Scientist: The target is a MAE-28990/MAE-18760-like HEPN domain-containing protein from Bacteroidota: MDMHLVTKKHLEETMRLWQSTITELKRLEDFLSIERINDQFYRRLFIRCVFSIIETYLYVTKELIKIKLTIDSPQGIQLTWEELVILNEKKVFLDNQGKVKTKDEYQRFDSSLKFTLNTFSSMLGMGLPDYGDNKFQTLIMLATRRNDITHPKSLSQLLIKDQEMKDTVEVFRWFMETHGTINKKYIQWISELSGRK

Our starting template is a 91-residue minibinder: KKKKKEKIEEIDDFFDFDFDDDDDDDDFELEIKEIFKADDDGDFGDDDFIDIIAKIIKLFFKKQAKYNYYMMRILNKAEDVLDKVPKKKKQ

Predicted structure:
């Protein structure tokens, strides 16, 4: 299958996206205080920002996967055509004129995270992340809470308990450690590749 | 006899993790313009592909290291603040 995996324009847009979100991190930190952590608006913002950051990490990881697929071809791991479509966050469909088209496809948080990290770890010769860890189960439950506060149907869905804030901190540390372990292998790979010449 | 500390420092030296300077935005724009050249048509064919990709990945991980640094600060501060909040019956 002949899919264009990476372009300079797409990589530049990804870099600019990443740079633009650092300012939001600084603002989140600047407002963090005892007064703010007791404010329900800040709690909901904090949770939404954490999940936005995780999703940005996953998006950048998909770009790193595509870069390595391009460099390793044809001797590296092989993704099926369906896996490449998922990697690009697309869906294949027929339009009302019978032509094959693609369009953007929203992916469930848990499915997207597992696909991305499994592909990333596997292409680097690593075992899969420990999804049996209670912190992963808590992360998935908190993803539901992020959805509740974005699309609330009751006042109780908007209320963020103290433990949910502590849980959010813990699950993000788990994600950073899990993702960061795989990143170290990727850094080693690109450093060895650069030194080859 | 050398320890693993030197190997860890070599990885850190590759990415240059200076996190005290909030003015990295000017350096970022210059690095982007150098890597992606303004009048480039977006193809990799005219340049050494591996050298260009290595520069792009270095910039990716420089930004990720900066994210990780700020997120660790936020998480540490949030944990400290949350430990100071008295327990409440409801929120």
């Amino acid at each position: 299958m002949d899919m264009h995996l990476v372009t300079k324009k797409h990589l530049e847009e990804t870099m600019r996206l990443w740079q633009s979100t650092i300012t939001e991190l600084k603002r989140l930190e600047d407002f963090l205080s005892i007064e703010r952590i007791n404010d329900q608006f800040y709690r909901r913002l904090f949770i939404r920002c954490v999940f936005s950051i995780i999703e940005t990490y996953l998006y950048v990881t998909k770009e790193l996967i595509k870069i390595k697929l391009t460099i390793d071809s044809p001797q590296g791991i092989q993704l099926t055509w369906e896996e490449l479509v998922i990697l690009n966050e697309k869906k294949v469909f027929l339009d009302n004129q019978g032509k094959v088209k693609t369009k953007d496809e929203y992916q469930r948080f848990d499915s997207s995270l597992k696909f991305t990290l499994n592909t990333f770890s596997s292409m680097l010769g690593m075992g899969l992340p420990d999804y049996g860890d209670n912190k992963f189960q808590t992360l998935i439950m908190l993803a539901t809470r992020r959805n509740d506060i974005t699309h609330p149907k009751s006042l109780s869905q908007l209320l963020i308990k103290d433990q949910e804030m502590k849980d959010t901190v813990e699950v993000f540390r788990w994600f950073m450690e899990t993702h960061g372990t795989i990143n170290k292998k990727y850094i080693q790979w690109i450093s060895e590749l650069s030194g080859r010449k | 006899k050398k320890k693993k500390k030197e190997k860890i420092e070599e990885i850190d030296d590759f990415f240059d993790f200076d996190f005290d300077d909030d003015d990295d935005d000017d350096d970022f724009e210059l690095e982007i313009k150098e890597i992606f050249k303004a009048d480039d048509d977006g193809d990799f064919g005219d340049d050494d592909f591996i050298d260009i990709i290595a520069k792009i990945i270095k910039l990716f991980f420089k930004k990720q290291a900066k994210y990780n640094y700020y997120m660790m600060r936020i998480l540490n501060k949030a944990e400290d603040v949350l430990d100071k909040v008295p327990k409440k019956k409801k929120q």

Where does it sit?

Colleague: Its third helix follows a largely hydrophobic surface that includes target W18, I22, L25, F172 and I187, with charged E29 and R173 alongside. Its second helix meets target E12, M15 and R16. The structures and every change in binding are predictions, not measurements.

Scientist: Should the binder replacements D47G/F61Y/K84I be avoided?

Colleague: Not necessarily; they're predicted to be neutral, so the template stays. Y61 keeps phenylalanine's packing and adds a hydrogen bond to target N183, without evident benefit. Positions 47 and 84 make little or no contact.

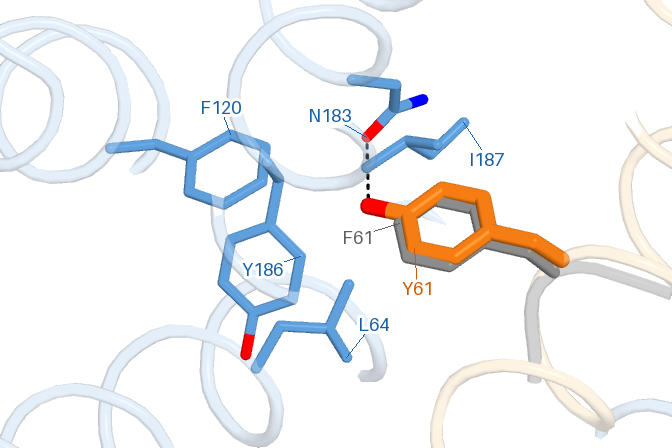
F61Y near target L64, N183, Y186 and I187, with the old side chain gray, the new one orange and target residues blue. The close-ups each come from a single predicted structure, whose polar contacts are dashed; some don't hold up in repeat predictions, and the text doesn't count them.

Scientist: True or false: I32P/I53K would boost affinity.

Colleague: False; predicted affinity falls, and the variant can't be placed reliably. Binder I32 normally rests against target E12 and M15, and binder I53 against target I67 and I71. Proline may disrupt the helix, lysine may bury a charge, or both.

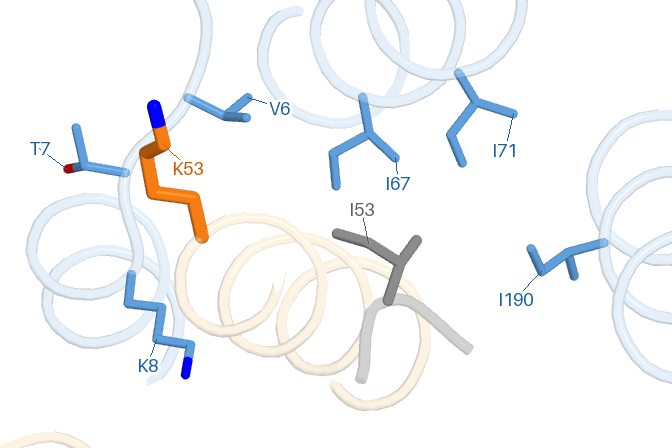
I53K laid onto the template's pose, near target V6, I67, I71 and I190.

Scientist: Does F28I/R73K/V81T make a better binder?

Colleague: No, it's predicted to be about the same. I28 gives up most of the ring's contact with target M15, R16 and Q19. K73 preserves the salt bridge to target E29, and T81 adds a hydrogen bond to target L32's backbone.

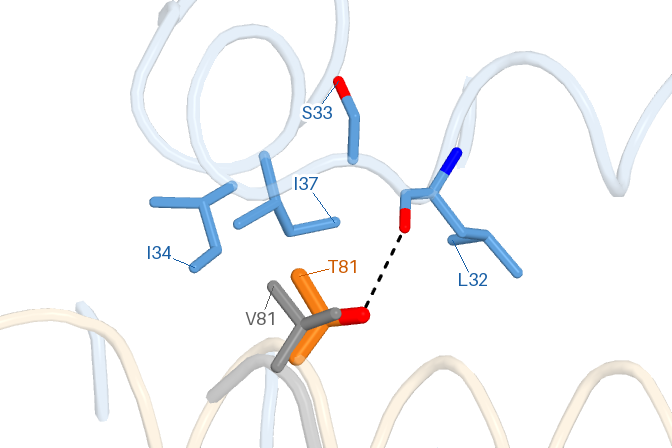
V81T beside target L32, S33, I34 and I37.

Scientist: Should K58D/V81L be avoided?

Colleague: No, it boosts predicted binding and becomes the template. Leucine keeps valine's contacts with target S33, I34 and I37 and also reaches L32. Fuller hydrophobic packing is a plausible cause, though D58 could contribute despite lacking a stable contact.

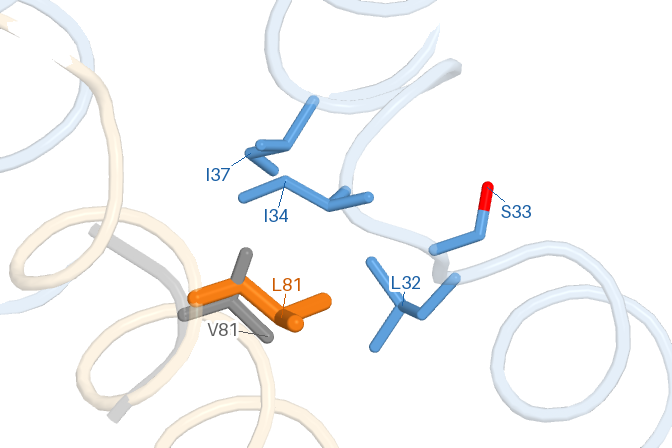
V81L beside target L32, S33, I34 and I37.

Scientist: True or false: I8T/Y67F/L82M would raise affinity.

Colleague: False; computed affinity stays level. Without the hydroxyl, F67 loses target T21 but keeps its other packing, while M82 additionally reaches target V169. Position 8 stays off the interface.

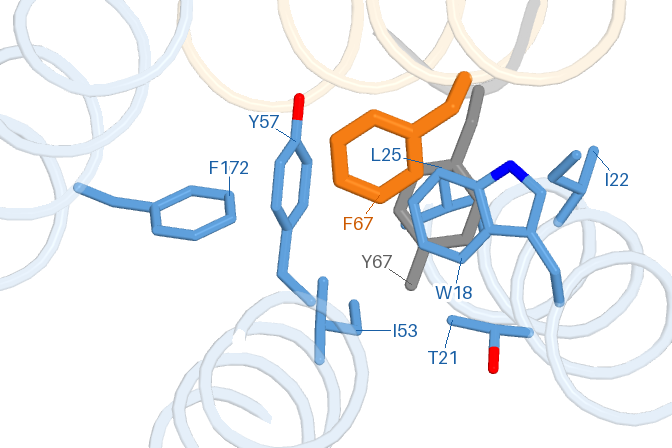
Y67F among target W18, T21, I22, L25 and Y57.

Scientist: Does D25E/F28W/L75I improve the binder?

Colleague: No, it's predicted to be worse. Position 25 trades a hydrogen bond to target Q19 for a salt bridge with target K26. The bulkier W28 leaves target R16 and reaches W18 and I22, while I75 keeps leucine's partners. These contacts don't explain the decline.

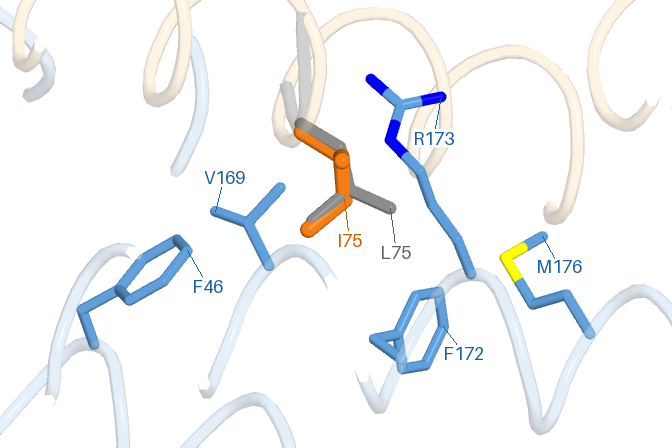
L75I near target V169, F172 and R173.

Scientist: Should D39I/I50L/E79R be avoided?

Colleague: Not necessarily; the prediction is neutral. I39 gains contact with target K8, and L50 still meets target I71 and L193. Reversing the charge at 79 breaks the salt bridge to target R173 and puts like charges together, but a new bridge to target E170 may compensate.

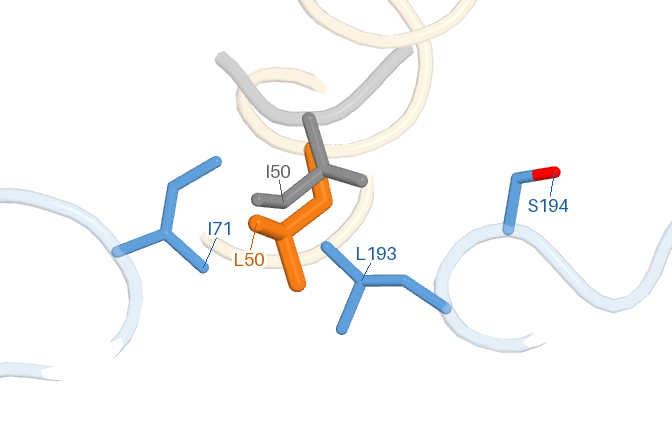
I50L beside target I71, L193 and S194.

Scientist: True or false: E9L/D41H/F60A would boost affinity.

Colleague: False; modelled affinity goes down. F60 lies against target M15, V60 and L64, whereas alanine reaches only M15. Positions 9 and 41 hardly engage the target, so a gap in the hydrophobic packing is the likeliest cause.

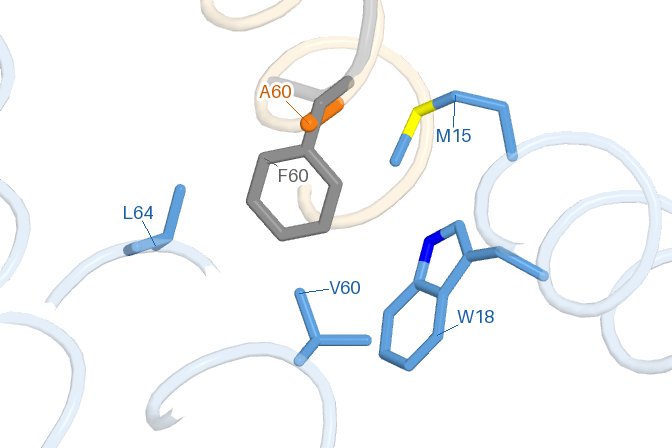
F60A near target M15, W18, V60 and L64.

Scientist: Does D12I/F36L/K84E make a better binder?

Colleague: No, predicted binding is much the same. L36 retains target K8 but loses the ring's contacts with target L11 and E12. Position 12 remains out of contact, and 84 only grazes target I34.

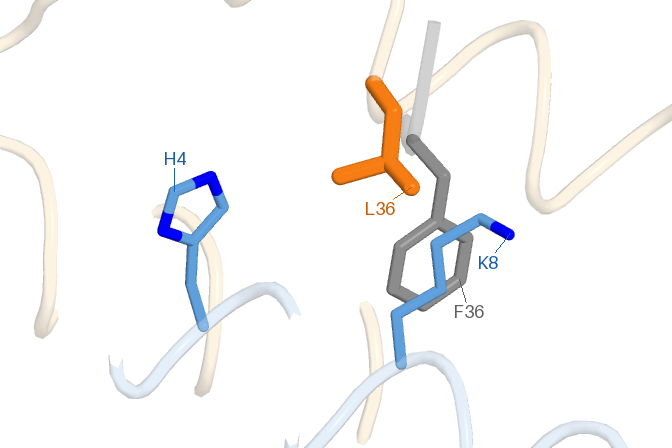
F36L near target H4 and K8, with the old binder laid onto the new pose.

Scientist: Should I56V/Y70D/I74F be avoided?

Colleague: No, predicted binding improves, and this becomes the template. F74 keeps target L25, L28 and E29 and extends to L32 and F46, suggesting that the ring fills this hydrophobic patch better. V56 keeps its partners, while D70 surrenders packing against target I22, L25 and K26. Binder K77 also gains a salt bridge to target E29, so the credit can't be assigned to one change.

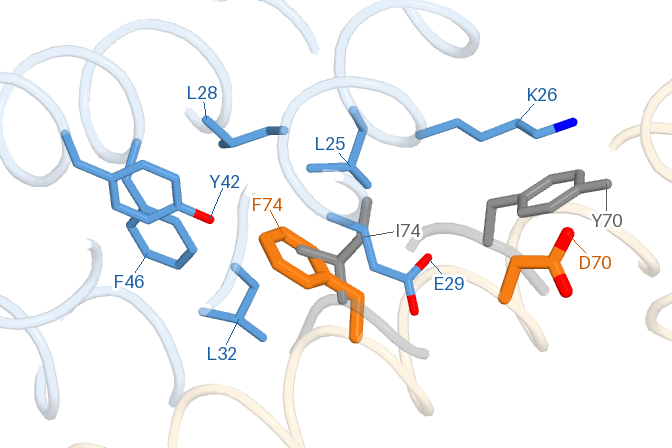
I74F and Y70D near target L25, K26, E29, L32 and F46.

Scientist: True or false: A54G/Y67H would increase affinity.

Colleague: False; expected affinity holds steady. The smaller histidine keeps target I22 but loses W18 and the hydrogen bond to Q19, apparently at little cost. Glycine removes only glancing contacts with target I190 and S194.

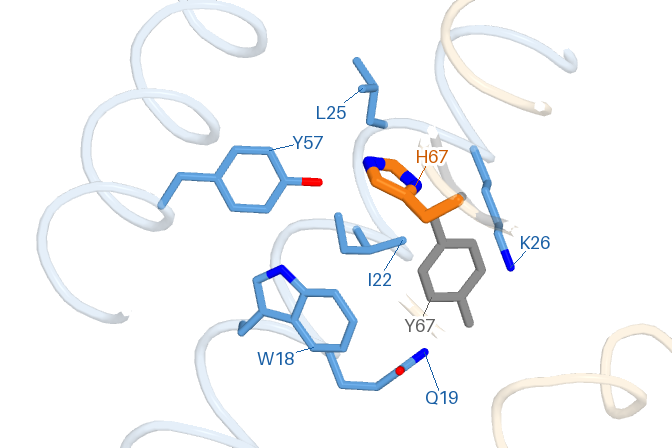
Y67H near target W18, Q19 and I22.

Scientist: Does E29K/L75I improve the binder?

Colleague: No, it's predicted to bind worse. Binder E29 pairs with target R16, and lysine breaks that salt bridge. I75, branched nearer the backbone than leucine, loses target V169. Either could hurt; both variants containing L75I fare worse, but neither isolates it.

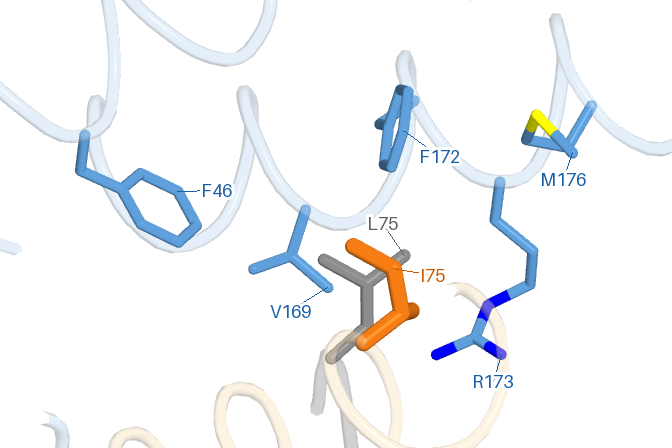
L75I near target F46, V169, F172 and R173.

Scientist: Should F36L/F60Y/F61N be avoided?

Colleague: No, it strengthens predicted binding and becomes the template. L36 and Y60 keep their predecessors' partners, while N61 loses target N183 and Y186, retaining I187. Binder Q64 gains a hydrogen bond to target Y57, and binder D25 one to target Q19. The interface may settle differently, but the replaced residues' own contacts don't explain the gain.

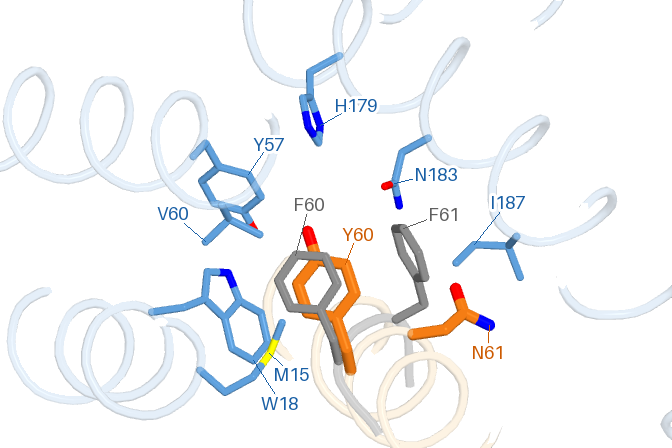
F60Y and F61N near target M15, W18, V60, N183 and I187.

Scientist: True or false: K7M/K63W/A78I would boost affinity.

Colleague: False; predicted affinity stays level. I78 exchanges target F46 for L32, I37 and V169, while W63 keeps target W18 but loses I22. Extra bulk seems just to shift the contacts. Position 7 doesn't engage the target.

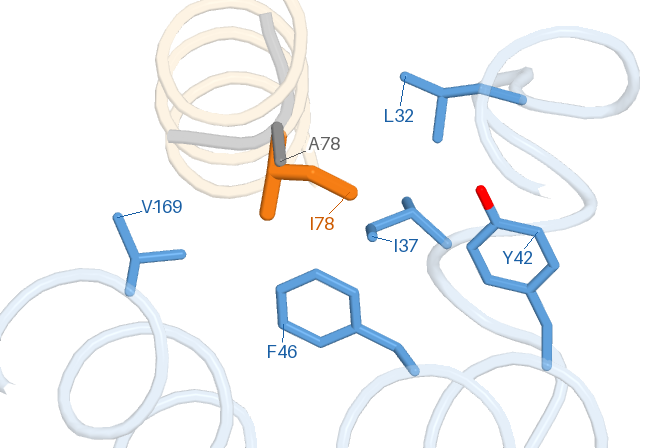
A78I among target L32, I37, F46 and V169.

Scientist: Does D22E/F44G make a better binder?

Colleague: No, a worse one in the prediction. Glycine removes the loop's packing against target T7 and K8 and may loosen it. E22, though still acidic, loses the salt bridge to target K26. Binder F49 also leaves target T70 and I71, so several losses could contribute.

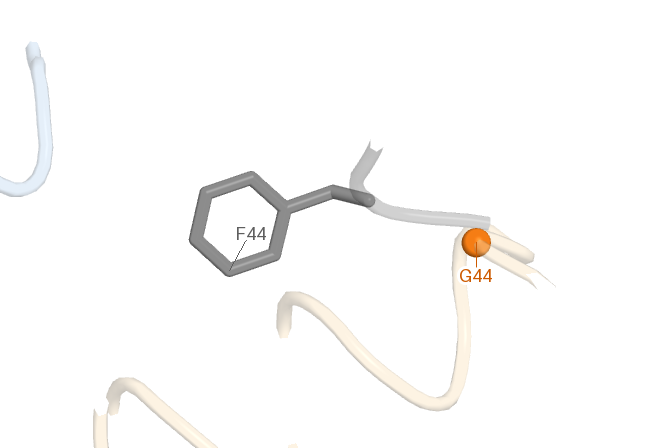
F44G, with the old binder laid onto the new pose and no target residue close enough to draw.

Scientist: Should Y67A/N68S/E79K be avoided?

Colleague: Not necessarily; computed binding is about level. A67 keeps target W18 and I22 but loses L25, Y57 and hydrogen bonding to T21. Binder M71 gains target I22 and I53, perhaps compensating. Position 68 still just brushes target M176, and K79 bridges to target E170 instead of R173.

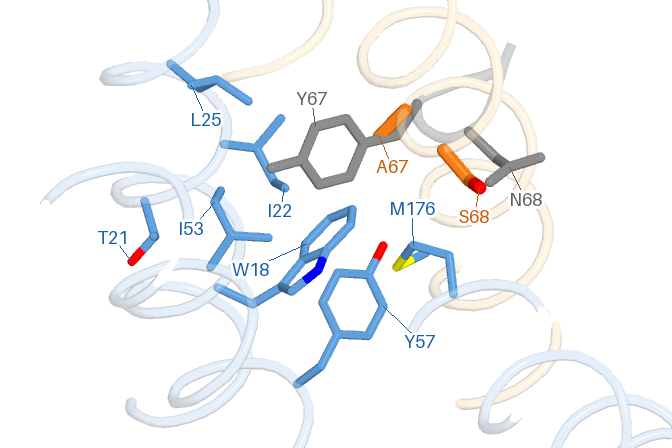
Y67A and N68S near target W18, T21, I22, Y57 and M176.

Scientist: Which design comes out best?

Colleague: The template carrying K58D/V81L, I56V/Y70D/I74F and F36L/F60Y/F61N. It is predicted to bind far better than the start, with a confidently modelled interface: KKKKKEKIEEIDDFFDFDFDDDDDDDDFELEIKEILKADDDGDFGDDDFIDIIAKVIDLYNKKQAKYNYDMMRFLNKAEDLLDKVPKKKKQ

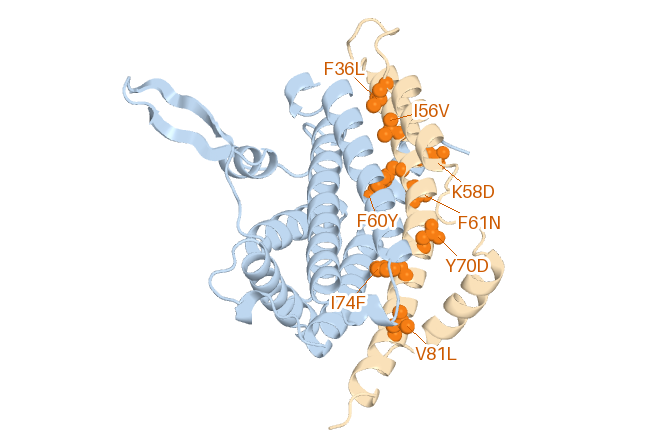
The final complex, with the target pale blue, the binder pale orange and side chains that differ from the start as orange spheres.

Scientist: So what does this target want from a binder?

Colleague: The replacements come in groups, so individual roles are inferred. The predictions favor hydrophobic packing along the third helix: an aromatic ring at 60 against target M15, W18 and V60, phenylalanine at 74 reaching target L32 and F46, leucine at 75 against target V169 and F172, and leucine at 81 beside target L32 and I34. They also favor keeping binder I32, F44 and I53, with binder D22 and E29 opposite target K26 and R16.

Binder 67 tolerates smaller side chains despite its extensive contacts, 79 accepts either charge, and 36, 61 and 70 need not be aromatic. The predictions argue against stripping the rings from 44 or 60, putting proline at 32 or lysine at 53, using isoleucine at 75, and breaking the salt bridges from binder 22 and 29.